# Editing a minibinder against ribonuclease VapC

The surface our binder covers on ribonuclease VapC, from Pseudomonadota, is made of helices and neighbouring loops, and it mixes hydrophobic, acidic and basic side chains. The binder is a helical miniprotein of 69 residues.

Here is the target: MRVSADSPALPAPPSIVIDTNIALDLLVFEDPAWAPLAAVLAAGELRWVATEPMRGELARVLRYPLIARRMAQRALELPAVLADFDARARLVEGVPKRAPYVCSDPDDQMFVDLAVAHRARLLSKDKAVLSMRKRLGTLGVAVQAAFEPLP

And here is the starting binder: MLTPEEAREVMRALLRAMLRTKDGERILRLYALRERVYERYPEEATPEEDRRAYTRAYPVLKAADRRRR

Structure prediction before any mutation:
């Protein structure tokens, strides 16, 4: 449905922050459990936001032997996976402000910080992030280990 | 030389061992050993078991990578 030029601006779609493990499920393993997430991202119903350091972490982990093996099985090259990431995610400019709560896994602080800055949903399978669910909820961040398209 | 059934059983046992231990160095050793079996018997690993293996090893690999930085 198109909005007329005289209507209020369309609201931006809600934002989602996705940790690297789940990004690998989407981009490399094509795990069917994430097909509903892939569909809403492709439809523009959620906006996958990320930062350059997150892209850097993805590039590093794509070289891990198990990941590289799966990529070879699918005839995927590292630049093609990063291009797919770039097509699906929106890299925001700058480094978000540090969130008021510290994640016990320092590699995940950047995901927490971005989710708080955008009041985004945060998808993660990491226990360090999941343990912050209640605290992050007070800041408007819903932390989820699985994609829940319905309430 | 393992039979296909023996290779499947070895890879499953290695995955179960990875899931039971909290010792990061042991997780990485079991992961590496499972990869060596896979290289010889690639048809005997399932995508689901491979996904479980990487999910278990990923946080340990990430922590080890961070320490090197």
């Amino acid at each position: 449905m198109r909005v007329s030029a005289d209507s209020p601006a369309l609201p931006a779609p809600p934002s989602i922050v996705i940790d690297t493990n789940i990004a690998l499920d989407l981009l490399v393993f094509e795990d069917p459990a994430w097909a509903p997430l892939a569909a809403v991202l492709a439809a523009g119903e959620l906006r996958w936001v990320a930062t350059e350091p997150m892209r850097g972490e993805l590039a590093r982990v794509l070289r891990y032997p198990l990941i590289a093996r799966r990529m070879a099985q699918r005839a995927l090259e590292l630049p093609a996976v990063l291009a797919d990431f770039d097509a699906r995610a929106r890299l925001v400019e700058g480094v978000p402000k540090r969130a008021p709560y510290v994640c016990s896994d320092p590699d995940d602080q950047m995901f927490v910080d971005l989710a708080v800055a955008h009041r985004a949903r945060l998808l993660s399978k990491d226990k360090a992030v999941l343990s912050m669910r209640k605290r992050l909820g007070t800041l408007g961040v819903a932390v989820q280990a699985a994609f829940e398209p319905l309430p | 030389m393992l039979t296909p059934e023996e290779a499947r059983e070895v890879m499953r046992a290695l995955l179960r061992a990875m899931l039971r231990t909290k010792d990061g160095e042991r997780i990485l050793r079991l992961y590496a050993l499972r990869e060596r079996v896979y290289e010889r018997y690639p048809e005997e690993a399932t995508p689901e078991e491979d996904r479980r293996a990487y999910t278990r090893a990923y946080p340990v690999l990430k922590a080890a990578d961070r320490r090197r930085r």

Every structure and outcome we discuss is computed from a predicted interface, and none is measured.

At the start, the binder's second helix lies against target Leu66, Arg69 and Gln73, while its third runs from target Phe29 and Asp31, past Tyr64, to Asp105 and Asp107. Each candidate is made from the best design so far, the parent sequence, and compared with it.

1. After D50Y, the binder is predicted to hold on to the target about as tightly as the parent sequence does. Binder Asp50, in the third helix, forms a salt bridge with target Arg69, whereas the tyrosine rests against target Phe29. That arginine also switches from binder Glu35 to Glu39, so the gains may simply offset the losses. We keep the parent sequence.

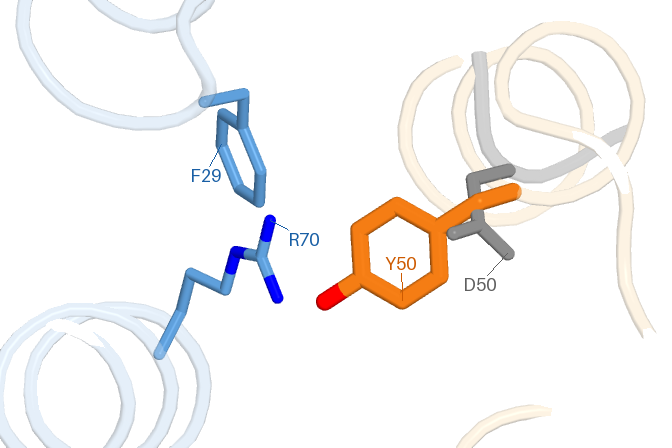
D50Y near target Phe29 and Arg70, with the old binder laid onto the new pose, the old side chain in gray, the new in orange and target residues in blue. Each close-up shows one of several predicted models, with close polar atoms joined by dashes; only those that persist from model to model count as bonds in the text.

2. Here we examine E35Q. Predicted binding is essentially unaffected by it. In the second helix, binder Glu35 touches target Leu66 and pairs with target Arg69; the glutamine finds no lasting partner. Hydrogen bonds from binder Tyr31, Tyr38 and Tyr54 disappear too, and the contacts do not explain why this costs so little. The edit is left behind.

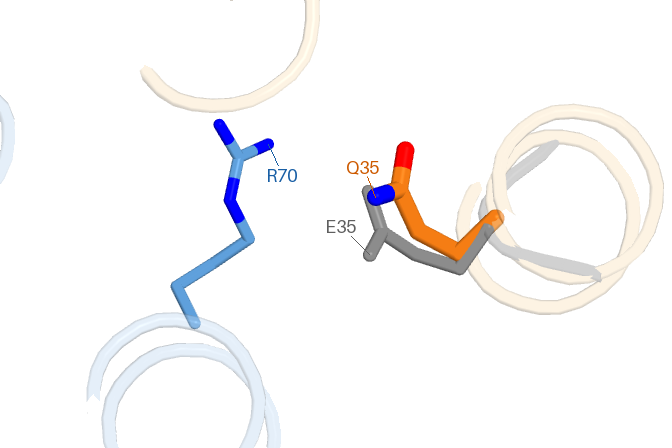
E35Q beside target Arg70, with the old binder superimposed on the new pose.

3. Candidate Y58N behaves in the prediction as a compromised binder. Binder Tyr58, midway along the third helix, nestles among target Thr20, Asn21, Val61 and Tyr64 and hydrogen-bonds to target Glu57. With asparagine, the binder cannot be placed reliably. A short polar side chain probably fills this partly hydrophobic site poorly, and the tyrosine stays.

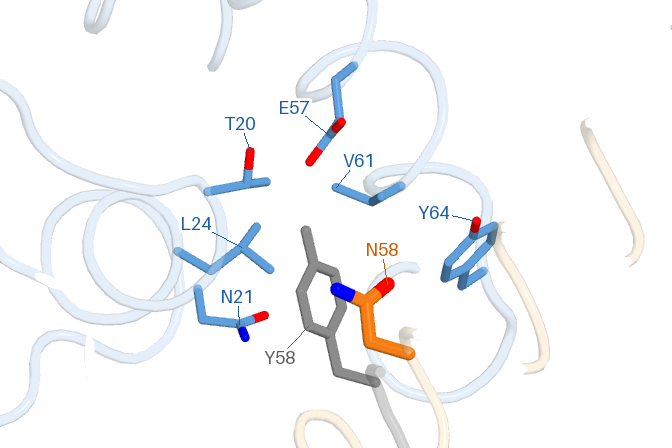
Y58N among target Thr20, Asn21, Leu24, Glu57, Val61 and Tyr64.

4. After Y54E, the modelled grip on the target is about as tight as the parent sequence's. Binder Tyr54, in the third helix, lies against target Leu24, Phe29, Leu66 and Ile67, with hydrogen bonds to target Asp25 and the Asn21 backbone. Glutamate retains contact with Phe29 and Leu66 and adds a salt bridge to target Arg70, which may make up for the rest. We do not carry it forward.

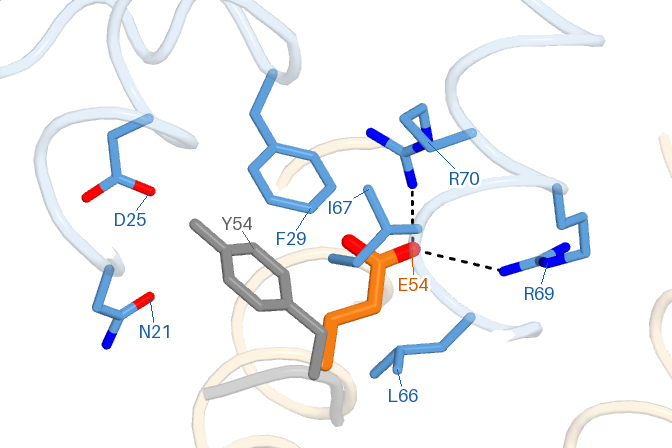
Y54E with target Asn21, Asp25, Phe29, Leu66, Ile67, Arg69 and Arg70.

5. Now consider V60H. Computed binding is much the same with it. Binder position 60 belongs to the third helix, but neither valine nor histidine keeps any contact with the target, which is presumably why the exchange matters little. The valine remains.

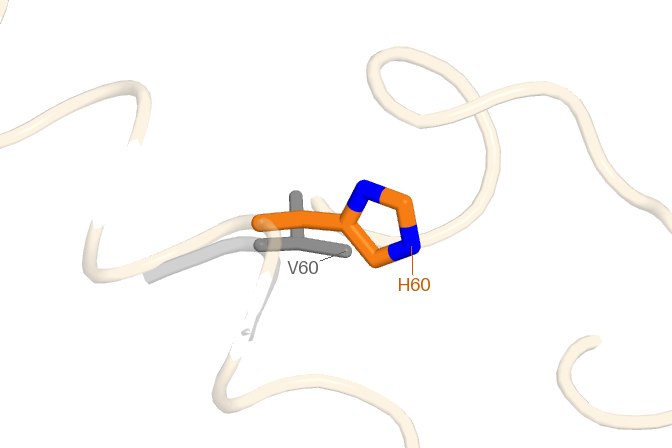
V60H, with no target residue near enough to draw.

6. Candidate Y38Q is predicted to be equivalent to the parent sequence. Binder Tyr38, in the second helix, leans on target Arg69 and hydrogen-bonds to target Gln73. Glutamine still leans on the arginine, but the hydrogen bond goes, as does the salt bridge from binder Glu35. These polar links seem dispensable, and the parent sequence stands.

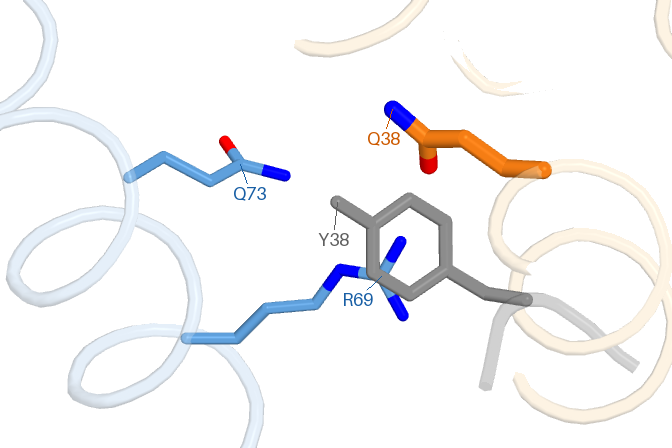
Y38Q beside target Arg69 and Gln73.

7. After R66E and R69K together, the binder is expected to hold on more loosely than the parent sequence does. Binder Arg66, ending the third helix, forms salt bridges with target Asp105 and Asp107, and the binder's terminal Arg69 also pairs with Asp107. The candidate has no dependable pose. Placing glutamate against an acidic loop is a plausible cause, although we cannot separate the edits. Both are dropped.

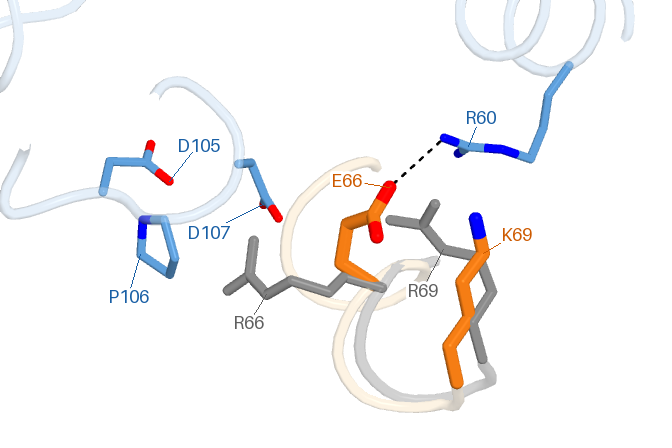
R66E and R69K with target Arg60, Asp105, Pro106 and Asp107.

8. Here we look at L61K. Predicted binding is diminished by it. Binder Leu61, in the third helix, sits against the ring of target Tyr64, and with lysine the arrangement of the complex becomes uncertain. The likely reason is that a charged group is unwelcome at this hydrophobic contact. We retain the leucine.

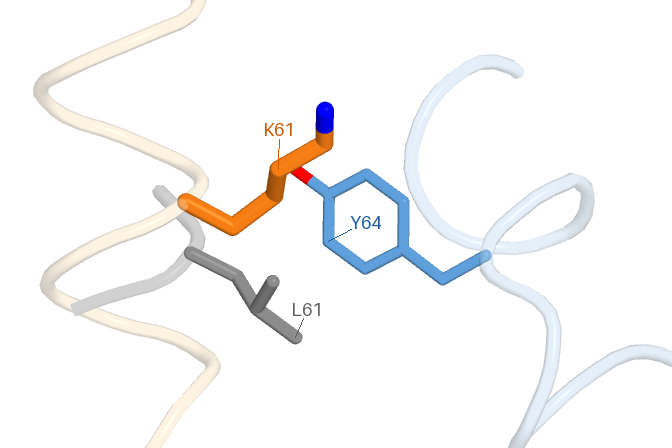
L61K next to target Tyr64.

9. The candidate carrying E35P and L61V behaves, as modelled, much like the parent sequence. Proline at binder position 35 touches target Arg69 without the former salt bridge. Valine keeps the leucine's contact with target Tyr64 and also meets target Leu66, which loses contacts with binder Tyr31 and Tyr54. This fits the idea that position 61 accepts different hydrophobic side chains. Neither edit is kept.

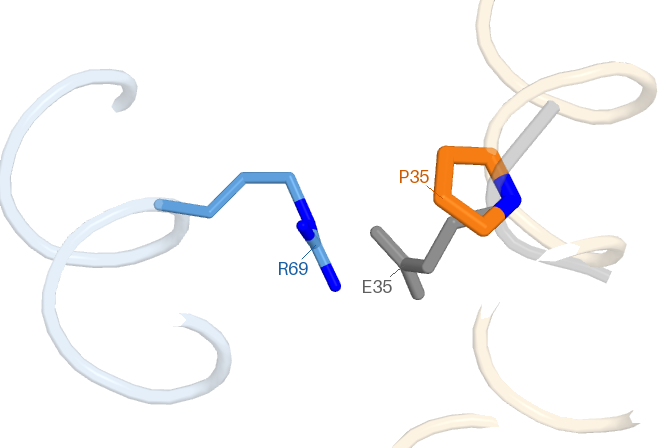
E35P beside target Arg69, with the old binder laid onto the new pose.

10. After A63N, the predicted hold on the target is about as firm as before. Binder Ala63, in the third helix, has no persistent partner on the target, and neither does asparagine, so there is apparently little to gain or lose. The parent sequence is unchanged.

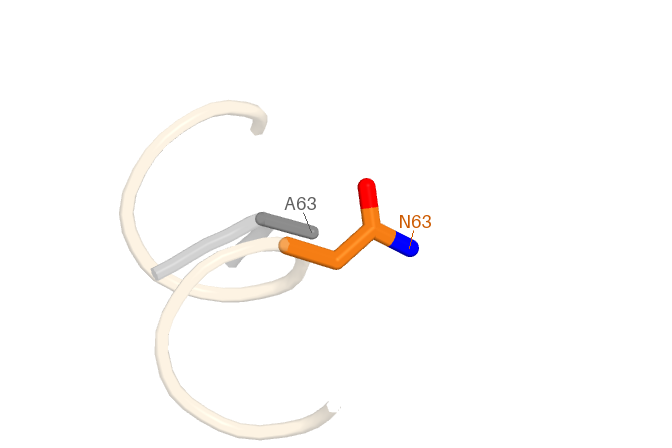
A63N, with no target residue within drawing distance.

11. Next we examine E35N with K62E. Computed binding is weakened by the pair. Binder Glu35 contacts target Leu66 and Arg69, while Lys62, in the binder's third helix, pairs with target Asp105 and Asp108. No trustworthy pose emerges to show new contacts. Since position 35 has tolerated other replacements, charge reversal at 62 is the likelier cause, though it is not tested alone. We discard both.

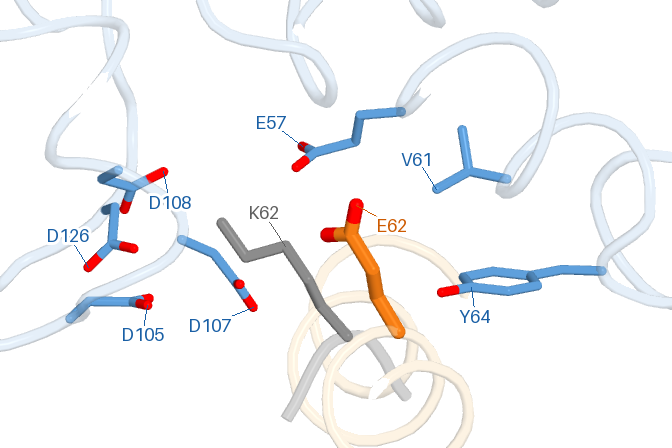
K62E laid onto the earlier design's pose, near target Glu57, Tyr64, Asp105, Asp107, Asp108 and Asp126.

12. The candidate with R51E and R69M is predicted to be a poorer binder. Binder Arg51, early in the third helix, rests on target Phe29 and pairs with target Asp31, and binder Arg69 pairs with target Asp107. The edited binder has no clear placement. Each edit removes a positive charge facing an aspartate, so either or both could be responsible. Neither goes forward.

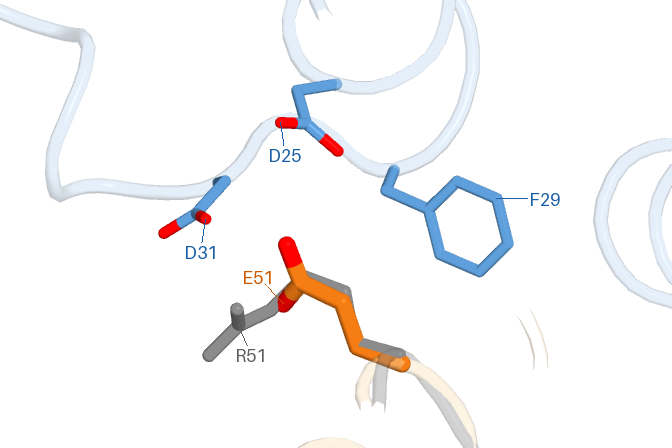
R51E laid onto the earlier design's pose, with target Asp25, Phe29 and Asp31.

13. After T55D, the binder is predicted to hold on more tightly than the parent sequence does. Binder Thr55, in the third helix, only grazes target Asn21 and Lys125, and aspartate just brushes that lysine. Elsewhere, binder Glu39 gains a salt bridge to target Arg69, while binder Tyr31 and Tyr54 lose hydrogen bonds to the target's backbone. Attraction between the new acid and the lysine may help, but such faint contact does not settle it. T55D joins the parent sequence.

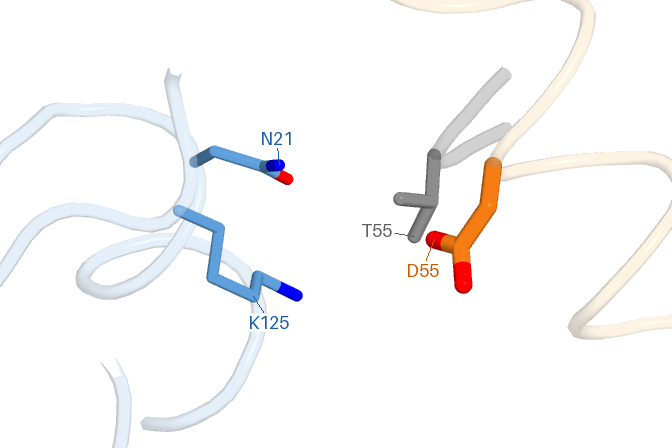
T55D near target Asn21 and Lys125.

14. Here we take R69I. Modelled binding is reduced by it. The binder's last residue, Arg69, pairs with target Asp107 and lies against target Arg60 despite their like charges. Isoleucine leaves the pose unresolved. We can infer that losing the arginine's contacts outweighs any relief from repulsion, and the arginine stays.

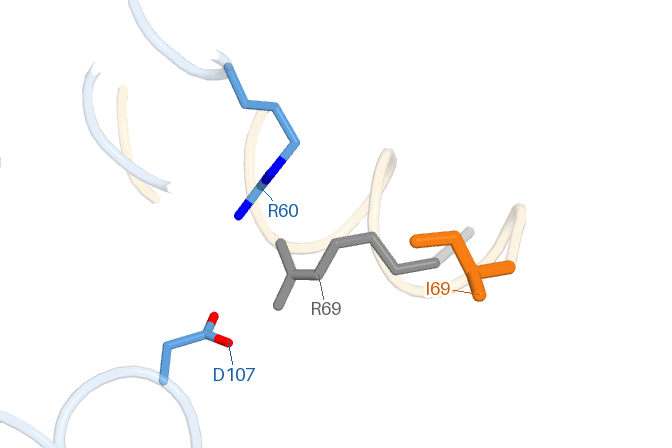
R69I with target Arg60 and Asp107.

15. Candidate D65V behaves in the prediction as a severely compromised binder. Binder Asp65, late in the third helix, forms a salt bridge with target Arg60, and both touches and hydrogen-bonds to target Tyr64. With valine there is no reliable pose. Its side chain can make neither polar interaction, which probably explains the large loss. We keep the aspartate.

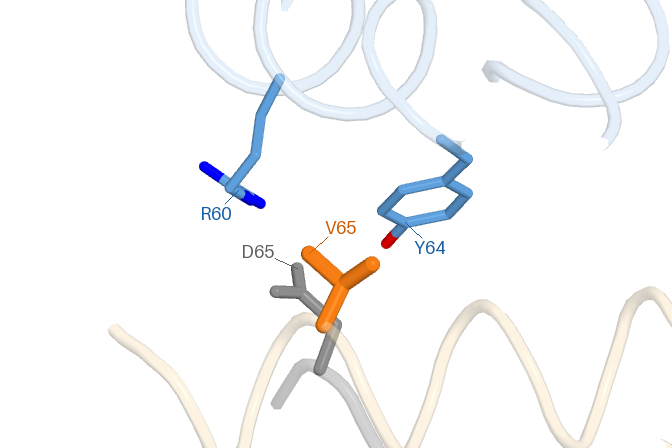
D65V laid onto the earlier design's pose, beside target Arg60 and Tyr64.

16. After Y58L and L61M, the computed hold on the target is tighter than the parent sequence's. Binder Leu58 meets target Asn21, Leu24 and Tyr64, as the tyrosine does in the parent sequence. Binder Met61 keeps contact with target Tyr64 and Leu66 and extends to Ile67. Farther away, binder Tyr38, Glu39 and Pro47 gain contacts, while Glu35 lets go of target Arg69. A better hydrophobic fit is a reasonable reading, though neither edit can claim it alone. Both are carried forward.

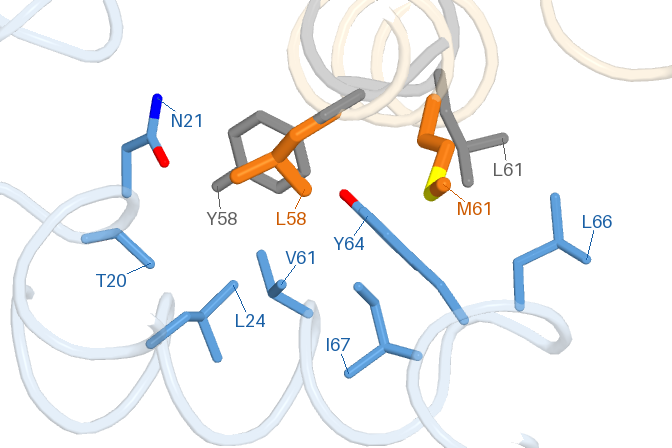
Y58L and L61M among target Thr20, Asn21, Leu24, Val61, Tyr64, Leu66 and Ile67.

17. Now we examine P47S with Y54R. Predicted binding is greatly enhanced by them. At the start of the binder's third helix, serine touches target Pro32 just as proline does. Binder Arg54 keeps the tyrosine's contact with target Phe29 and replaces a hydrogen bond to target Asp25 with salt bridges to Asp25 and Asp31. These may outweigh its nearness to target Arg70 and binder Met61's lost contact with target Ile67, but the serine's share is unknown. Both edits enter the parent sequence.

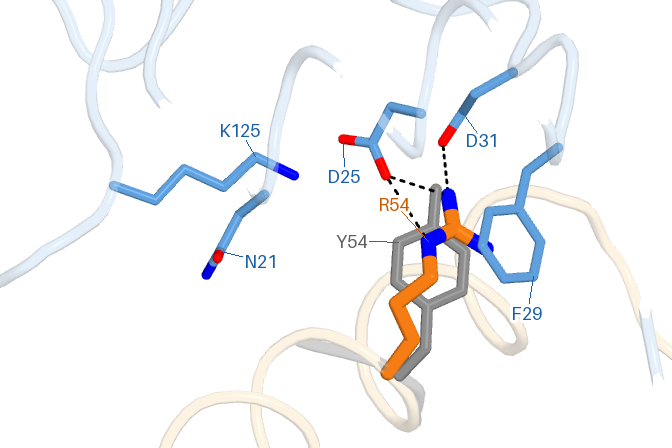
Y54R with target Asn21, Asp25, Phe29, Asp31 and Lys125.

18. The candidate with R54Q and L58E is modelled as a far weaker binder, and its position on the target is uncertain. Glutamine cannot make binder Arg54's salt bridges to target Asp25 and Asp31. Glutamate puts a charge where binder Leu58 meets target Asn21, Leu24, Tyr64 and Ile67. Both changes could contribute, and we keep neither.

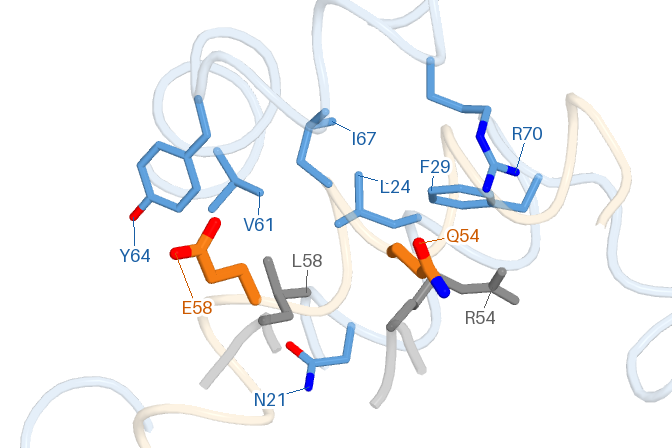
R54Q and L58E laid onto the earlier design's pose, among target Asn21, Leu24, Phe29, Val61, Tyr64, Ile67 and Arg70.

The best design overall is candidate 17, which carries P47S, Y54R, T55D, Y58L and L61M. Its interface is modelled with confidence, and it is predicted to bind far better than the starting design.

Its sequence is: MLTPEEAREVMRALLRAMLRTKDGERILRLYALRERVYERYPEEATSEEDRRARDRALPVMKAADRRRR

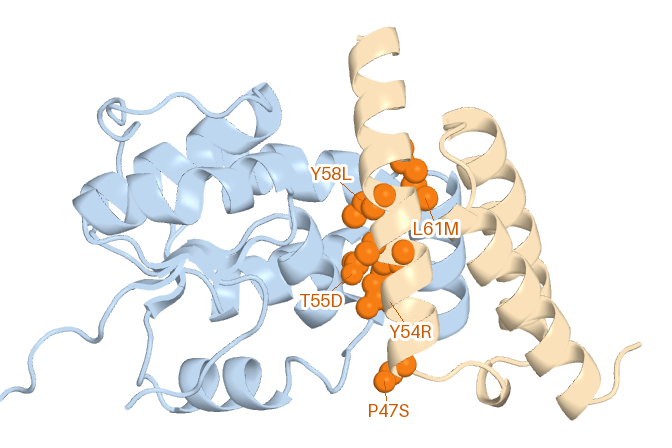
The whole final complex, with the target in pale blue, the binder in pale orange and side chains that differ from the start as orange spheres.

So what does this target want? The predictions favor an interface carried by the binder's third helix, with a hydrophobic centre at positions 58 and 61 facing target Leu24, Tyr64, Leu66 and Ile67. Leucine and methionine are the best pair tried there, while asparagine at 58 and lysine at 61 are each disfavored.

Around that centre, the predictions favor complementary charges. On one side, binder Arg51 and Arg54 face the patch formed by target Asp25 and Asp31, and binder Asp55 pairs with target Lys125 in the final model. Position 54 has some latitude, since glutamate does about as well as tyrosine, and arginine's gain comes together with Ser47. On the other side, binder Asp65 engages target Arg60 and Tyr64, while binder Lys62 and Arg66 meet target Glu57, Asp105 and Asp107. Arginine is also preferred at binder position 69, although its salt bridge is absent from the final model.

Binder positions 35, 38, 50, 60 and 63 appear more forgiving. What the predictions tell us to avoid is a polar or charged side chain in the hydrophobic centre, loss of the acid at 65 and, judging from paired edits, acidic residues at 51, 62 or 66.